Student: The target is a PadR family transcriptional regulator from Chloroflexota: MSKRRLPLEQTLLGFLMQEPMHGYDMHQQVEAELGQVWYMGISNIYGALKRLEQSDQVESTLVPQEGRPPRKVYQITPAGEQSFMDWLRQPVPVIREMRVEFPTKLYFFRALDLQGVDDLITAQEAVCREHVERLEHKAAQCAPHDINQLVFDFRRRQIEAIIDWLPTCGEEI

The starting minibinder is: PPEPMDDDEFPAYVSYYLNQDEIDAVFAALARGPAAAIAALRALLGDDLFETLTKDYGLDDAEIVRFLRRFKRRR

Computed backbone of the complex, before any changes:
């Protein structure tokens, strides 16, 4: 059973699309933009940066400072830009992960003034509708008076609320 | 392979899936005791996401409770 890493690496690439920065400033930006919904410590940031550097998605330089140790400044590479843009255009495949990941993608579409948010919204709606169809199928297989019919219907209605919400995202971006 | 679980990764994992009210409910359950905290976390994450902690990361209940206590202290 494989476990996908949380999308911290792609989030950091998004901040580096704007400008090079050092890890402390990235941590501050992540906290400022995402800290209300997603906790991340400084070791998460540096761990993600290490992995990104090992995969050539970012590179670093030492920048001298007056009276202080040199600081590592990270910058995104062409490979990192491609990885970020590929991730940004993909819908979130797991509905539970939309709470954090989907608004993060919307943030970057706006922050980087990018085209294509409508395509993402359309793709995300398609993923949600696939999940609704699976829940409808499960509910149809339930015996009469099976409590699981109510559970699947509740989950289906939660996803339908997301589907109703999605078009408003395009108007607000 | 998954990152090793530590005091930054555990809060990142939990807060990725649970909102603030749900996290507060787990902390309230922790005040009632370790078993209550585990039950609350399992109920709120659901079996699949909880089993990621126990099977993929290899954590036992005591380790999860220790991570929860340190997470609560840092908030």
């Amino acid at each position: 059973m494989s476990k996908r890493r949380l999308p911290l690496e792609q989030t950091l690439l998004g901040f580096l699309m704007q400008e090079p920065m050092h890890g402390y400033d990235m941590h501050q930006q992540v906290e400022a933009e995402l800290g209300q919904v997603w906790y991340m410590g400084i070791s998460n940031i540096y761990g993600a940066l290490k992995r990104l550097e090992q995969s050539d998605q970012v590179e670093s330089t030492l920048v001298p400072q007056e009276g202080r140790p040199p600081r590592k400044v990270y910058q995104i590479t062409p490979a990192g830009e491609q990885s970020f843009m590929d991730w940004l255009r993909q819908p979130v495949p797991v509905i539970r992960e939309m709470r954090v990941e989907f608004p993060t993608k919307l943030y970057f579409f706006r922050a980087l003034d990018l085209q294509g948010v409508d395509d993402l919204i359309t793709a995300q709606e398609a993923v949600c509708r696939e999940h609704v169809e699976r829940l409808e199928h499960k509910a149809a297989q339930c015996a009469p008076h099976d409590i699981n019919q109510l559970v699947f219907d509740f989950r289906r209605r939660q996803i339908e609320a997301i589907i109703d919400w999605l078009p408003t995202c395009g108007e607000e971006i | 392979p998954p990152e090793p679980m530590d005091d930054d990764e555990f809060p990142a994992y939990v807060s990725y899936y649970l909102n603030q009210d749900e996290i507060d409910a787990v902390f309230a359950a922790l005040a009632r005791g370790p078993a209550a905290a585990i039950a609350a976390l399992r109920a709120l994450l659901g079996d699949d996401l909880f089993e990621t902690l126990t099977k993929d990361y290899g954590l036992d209940d005591a380790e999860i409770v220790r991570f929860l206590r340190r997470f609560k202290r840092r908030r």

Tutor: All structures and binding effects here are computed rather than measured, and may be mistaken.

Student: The first step edits the binder from D to K at position 8 and L to P at position 45. D8 touches target G41 and hydrogen-bonds to S43; L45's backbone bonds to target R96. Any binding benefit?

Tutor: None; they're a large predicted liability. No reliable bound arrangement emerges. Reversing a charge or stiffening the backbone could be responsible. The starting design remains the reference.

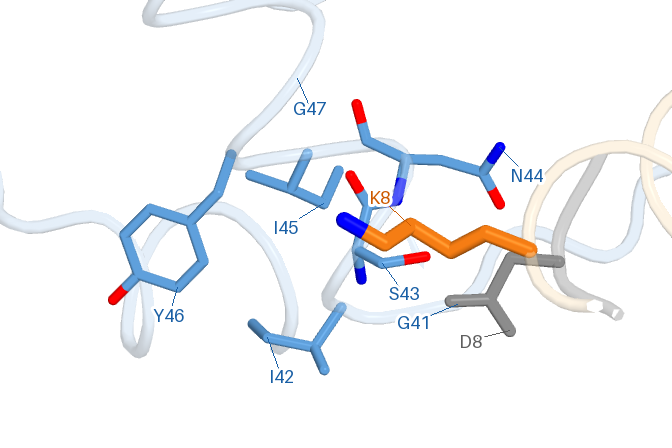
D to K at position 8, overlaid on the earlier pose near target G41 and S43, with the old side chain gray, the new orange and target residues blue. In every panel, a dashed line is a polar contact in that particular model; the text follows the consensus of the predictions, so the two can differ.

Student: Next is N to P at position 19, a loop residue lying against target R99. Does this variant bind less well than the reference?

Tutor: No, it's predicted to bind better and becomes the reference. P19 also rests on R99, so contacts don't explain the gain; proline may steady the loop.

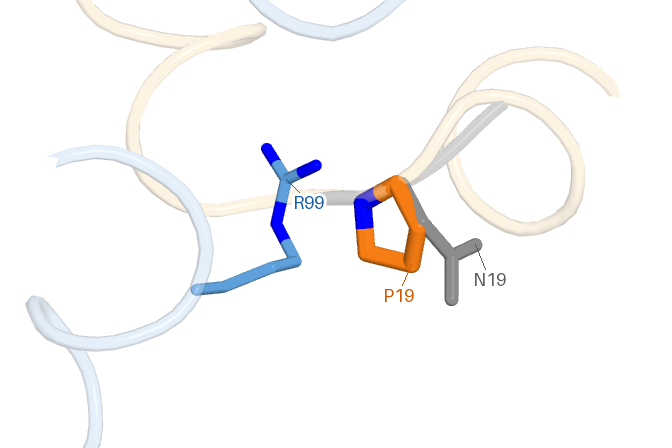
N to P at position 19, beside target R99.

Student: Q20, in the second helix, makes no lasting target contact. Rate Q to F at position 20 as positive, negative or null for affinity.

Tutor: Strongly positive, by prediction, so it's kept. F20 settles against target Q36, V37 and W38, probably burying loop surface that glutamine leaves unused. Binder D8 also gains contacts with target Y39 and I42.

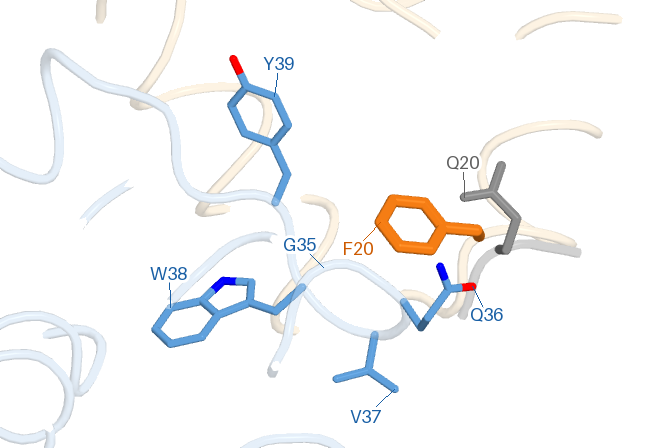
Q to F at position 20, beside target Q36, V37 and W38.

Student: P11, in the first helix, leans on target Y39. Tell me plainly whether P to A at position 11 helps or harms binding.

Tutor: Neither, really, in the predictions. Alanine still touches Y39, suggesting a small nonpolar side chain suffices. The reference keeps P11.

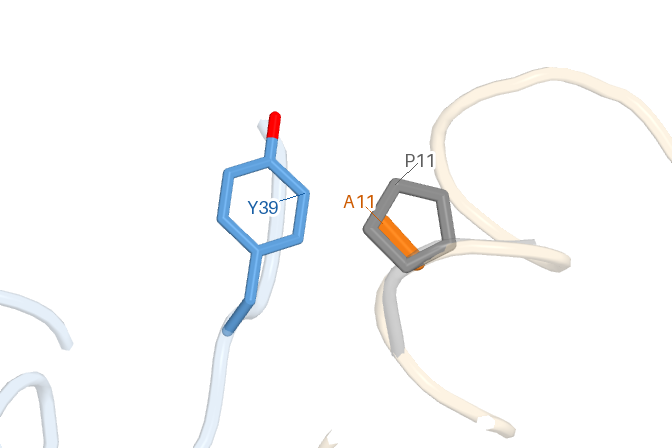
P to A at position 11, beside target Y39.

Student: Y17 lies against target R96 and E97, hydrogen-bonding to E97. Can you tell me whether Y to D at position 17 improves or worsens binding?

Tutor: It greatly worsens predicted binding, leaving no trustworthy placement, and is dropped. Aspartate probably fails by removing the ring and putting negative charge near E97.

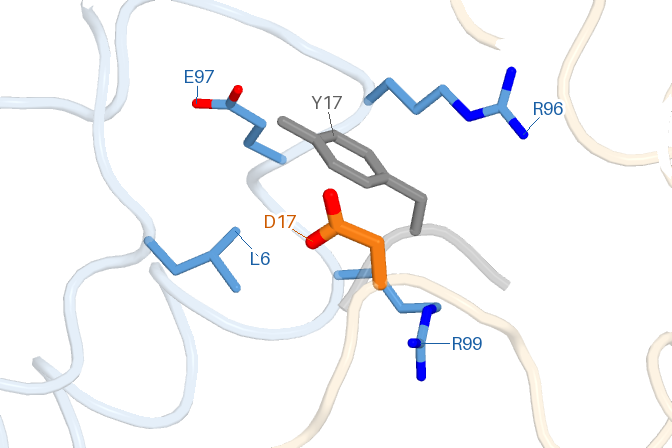
Y to D at position 17, overlaid on the earlier pose near target R96 and E97.

Student: Now A to N at position 12 and L to I at position 18, whose backbones bond to target W38 and R99 respectively. Statement: these edits would impair recognition. True?

Tutor: Not true; predicted recognition improves, and both enter the reference. N12 keeps the backbone bond, nestles against target W38 and N44, and hydrogen-bonds to Y39's backbone. I18 only grazes R96 and R99. Binder Y17 gains contacts with target L6 and R96, and F20 with Y39. N12's added contacts may explain the gain, but this step can't separate the edits.

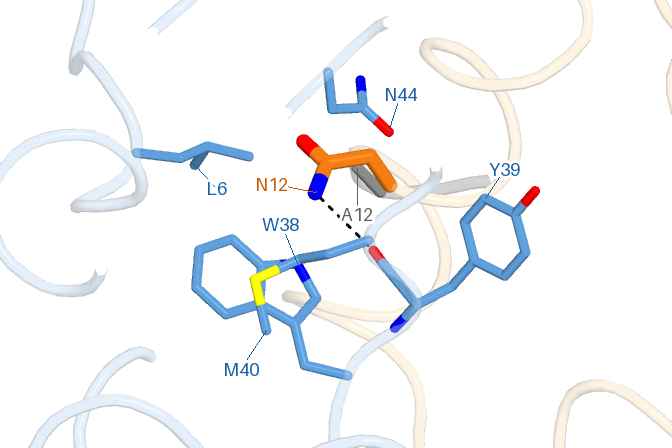
A to N at position 12, among target W38, Y39 and N44.

Student: D8 now touches target G41 and hydrogen-bonds to Y39, I42 and S43. Any binding benefit from D to A at position 8?

Tutor: None; it's a predicted liability, so D8 stays. Alanine makes only a backbone bond to target N44, and binder D6 loses its bond to S43. The carboxylate seems to anchor this polar network.

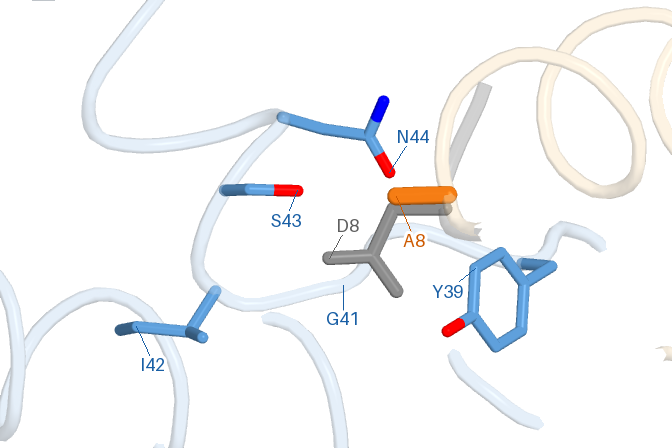
D to A at position 8, near target Y39, I42, S43 and N44.

Student: Take S to V at position 15 with Y to K at position 17. S15 touches target W38 and bonds to Y39 and R99; Y17 contacts target L6, R96 and E97. Does this variant bind less well?

Tutor: Yes, far less well in the predictions, with no dependable complex, so neither is kept. Valine lacks serine's hydroxyl, while lysine swaps the ring for positive charge near R96. Either could matter.

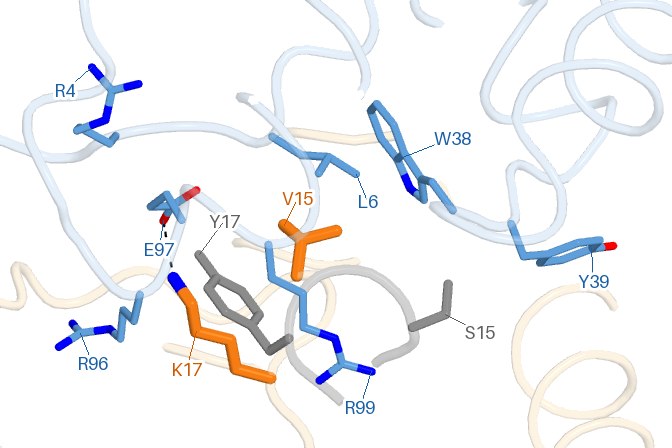
S to V at position 15 and Y to K at position 17, near target W38, Y39, R96 and E97.

Student: E9 hydrogen-bonds to target N44, and P19 rests on target R99. Rate E to L at position 9 with P to E at position 19.

Tutor: Very negative for predicted affinity, and discarded. The binder has no convincing position on the target. Losing E9's bond or proline's rigidity might explain it.

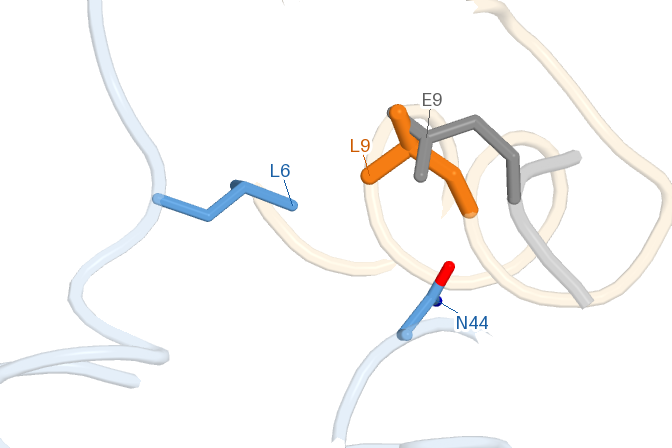
E to L at position 9, near target L6 and N44.

Student: Y17 touches target L6, R96 and E97, bonding to the last two. Does Y to F at position 17 help or harm?

Tutor: Neither, as modelled, so Y17 stays. F17 touches the same residues and keeps the backbone bond to R96. Its bond to E97 is gone, but binder Y16 gains one. The ring apparently matters more than the hydroxyl.

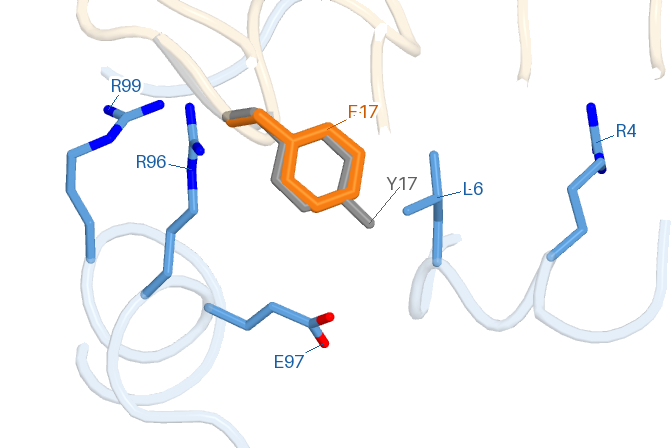
Y to F at position 17, among target L6, R96 and E97.

Student: N12 contacts target W38, Y39 and N44, and F20 covers target Q36 through Y39. Does N to A at position 12 with F to R at position 20 improve or worsen binding?

Tutor: It worsens predicted binding sharply, so the reference holds. A12 retains only the backbone bond to W38, R20 just bonds to target G35's backbone, and binder D8 loses Y39. Thinner coverage of the loop probably hurts, though each edit's share is unclear.

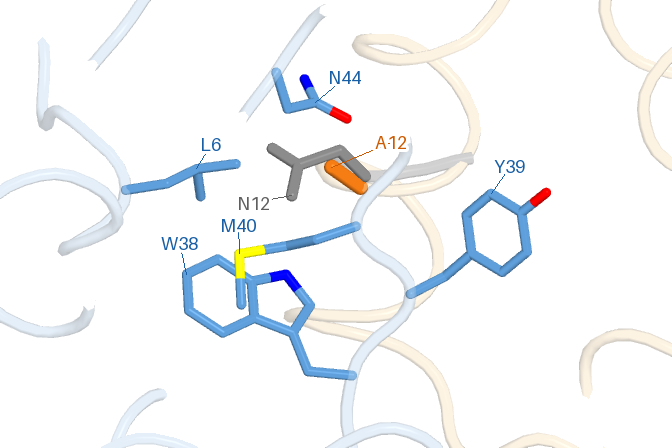
N to A at position 12, near target W38, Y39 and N44.

Student: Consider F to L at position 20 alone, replacing the ring on target Q36 through Y39. Statement: this would impair recognition. True?

Tutor: True, predicted recognition suffers, and F20 stays. Leucine reaches only Q36. Being hydrophobic seems insufficient without the ring's broad face.

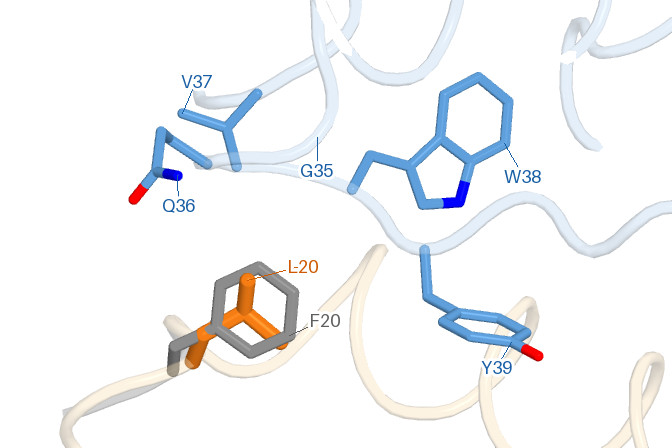
F to L at position 20, beside target Q36 through Y39.

Student: D6 bonds to target S43, and D8 to target Y39, I42 and S43. Any benefit from D to S at position 6 with D to T at position 8?

Tutor: None; predicted binding falls, and both are dropped. S6 has no stable contact, while T8 touches S43 and bonds to target N44 through its backbone. Binder E9 and R74 lose their bonds to N44 and Y39, though R74 now leans on Y39. Hydroxyls appear to be poor substitutes for this carboxylate pair.

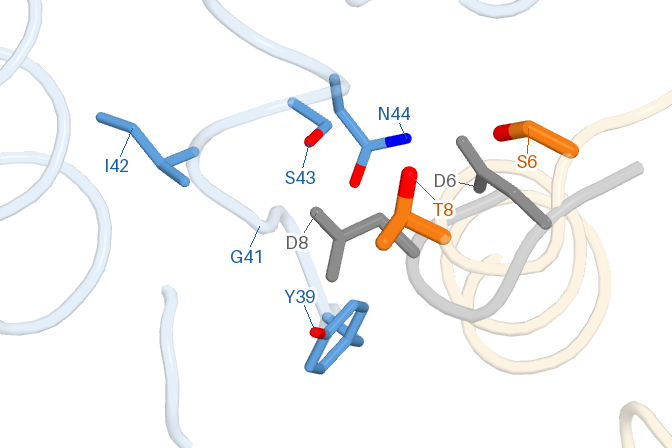
D to S at position 6 and D to T at position 8, near target Y39, S43 and N44.

Student: Next come Y to L at position 17 and F to Y at position 20. Y17 contacts target L6, R96 and E97; F20 spans target Q36 through Y39. Does this variant bind less well?

Tutor: Yes, less well by prediction, so it's set aside. L17 keeps only R96. Y20 touches Q36 and V37 and bonds to Y39's backbone, but loses W38. Reduced packing at either site could be the cause.

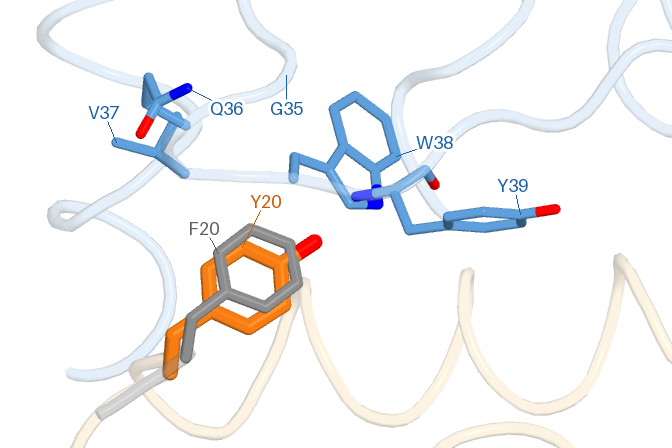
F to Y at position 20, beside target Q36 through Y39.

Student: N12 touches target W38 and N44 and bonds to Y39's backbone. Rate N to Q at position 12.

Tutor: Negative for predicted affinity. Q12 keeps W38 and N44 and reaches target L6, but loses the bond to Y39. The longer side chain probably misplaces its amide, so N12 stays.

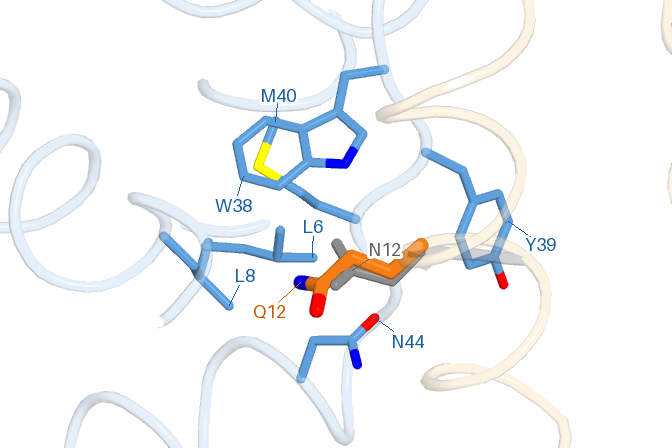
N to Q at position 12, among target L6, W38, Y39 and N44.

Student: Which design is best overall?

Tutor: The reference carrying N12, I18, P19 and F20, predicted to bind far better than the start: PPEPMDDDEFPNYVSYYIPFDEIDAVFAALARGPAAAIAALRALLGDDLFETLTKDYGLDDAEIVRFLRRFKRRR

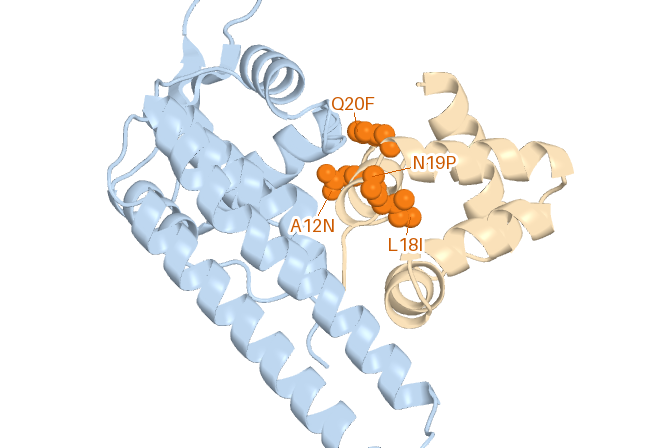
The final complex, with the target pale blue, the binder pale orange and side chains differing from the start as orange spheres.

Student: What does this target want from a binder?

Tutor: The predictions favor phenylalanine at binder position 20, covering target Q36 through Y39, and asparagine at 12, reaching Y39's backbone. They favor aspartate at 8, bonding around target S43, an aromatic ring at 17 against target L6, R96 and E97, and proline at 19. Position 11 accepts proline or alanine.

Binder D6, E9 and S15 supply further hydrogen bonds, though they are only edited alongside other positions. Binder Y16, never edited, makes broad contact with target L6, P7, W38 and R99's neighbors.

The predictions argue against removing the carboxylate at 8, lengthening the amide at 12, or trading the rings at 17 and 20 for charged or aliphatic side chains.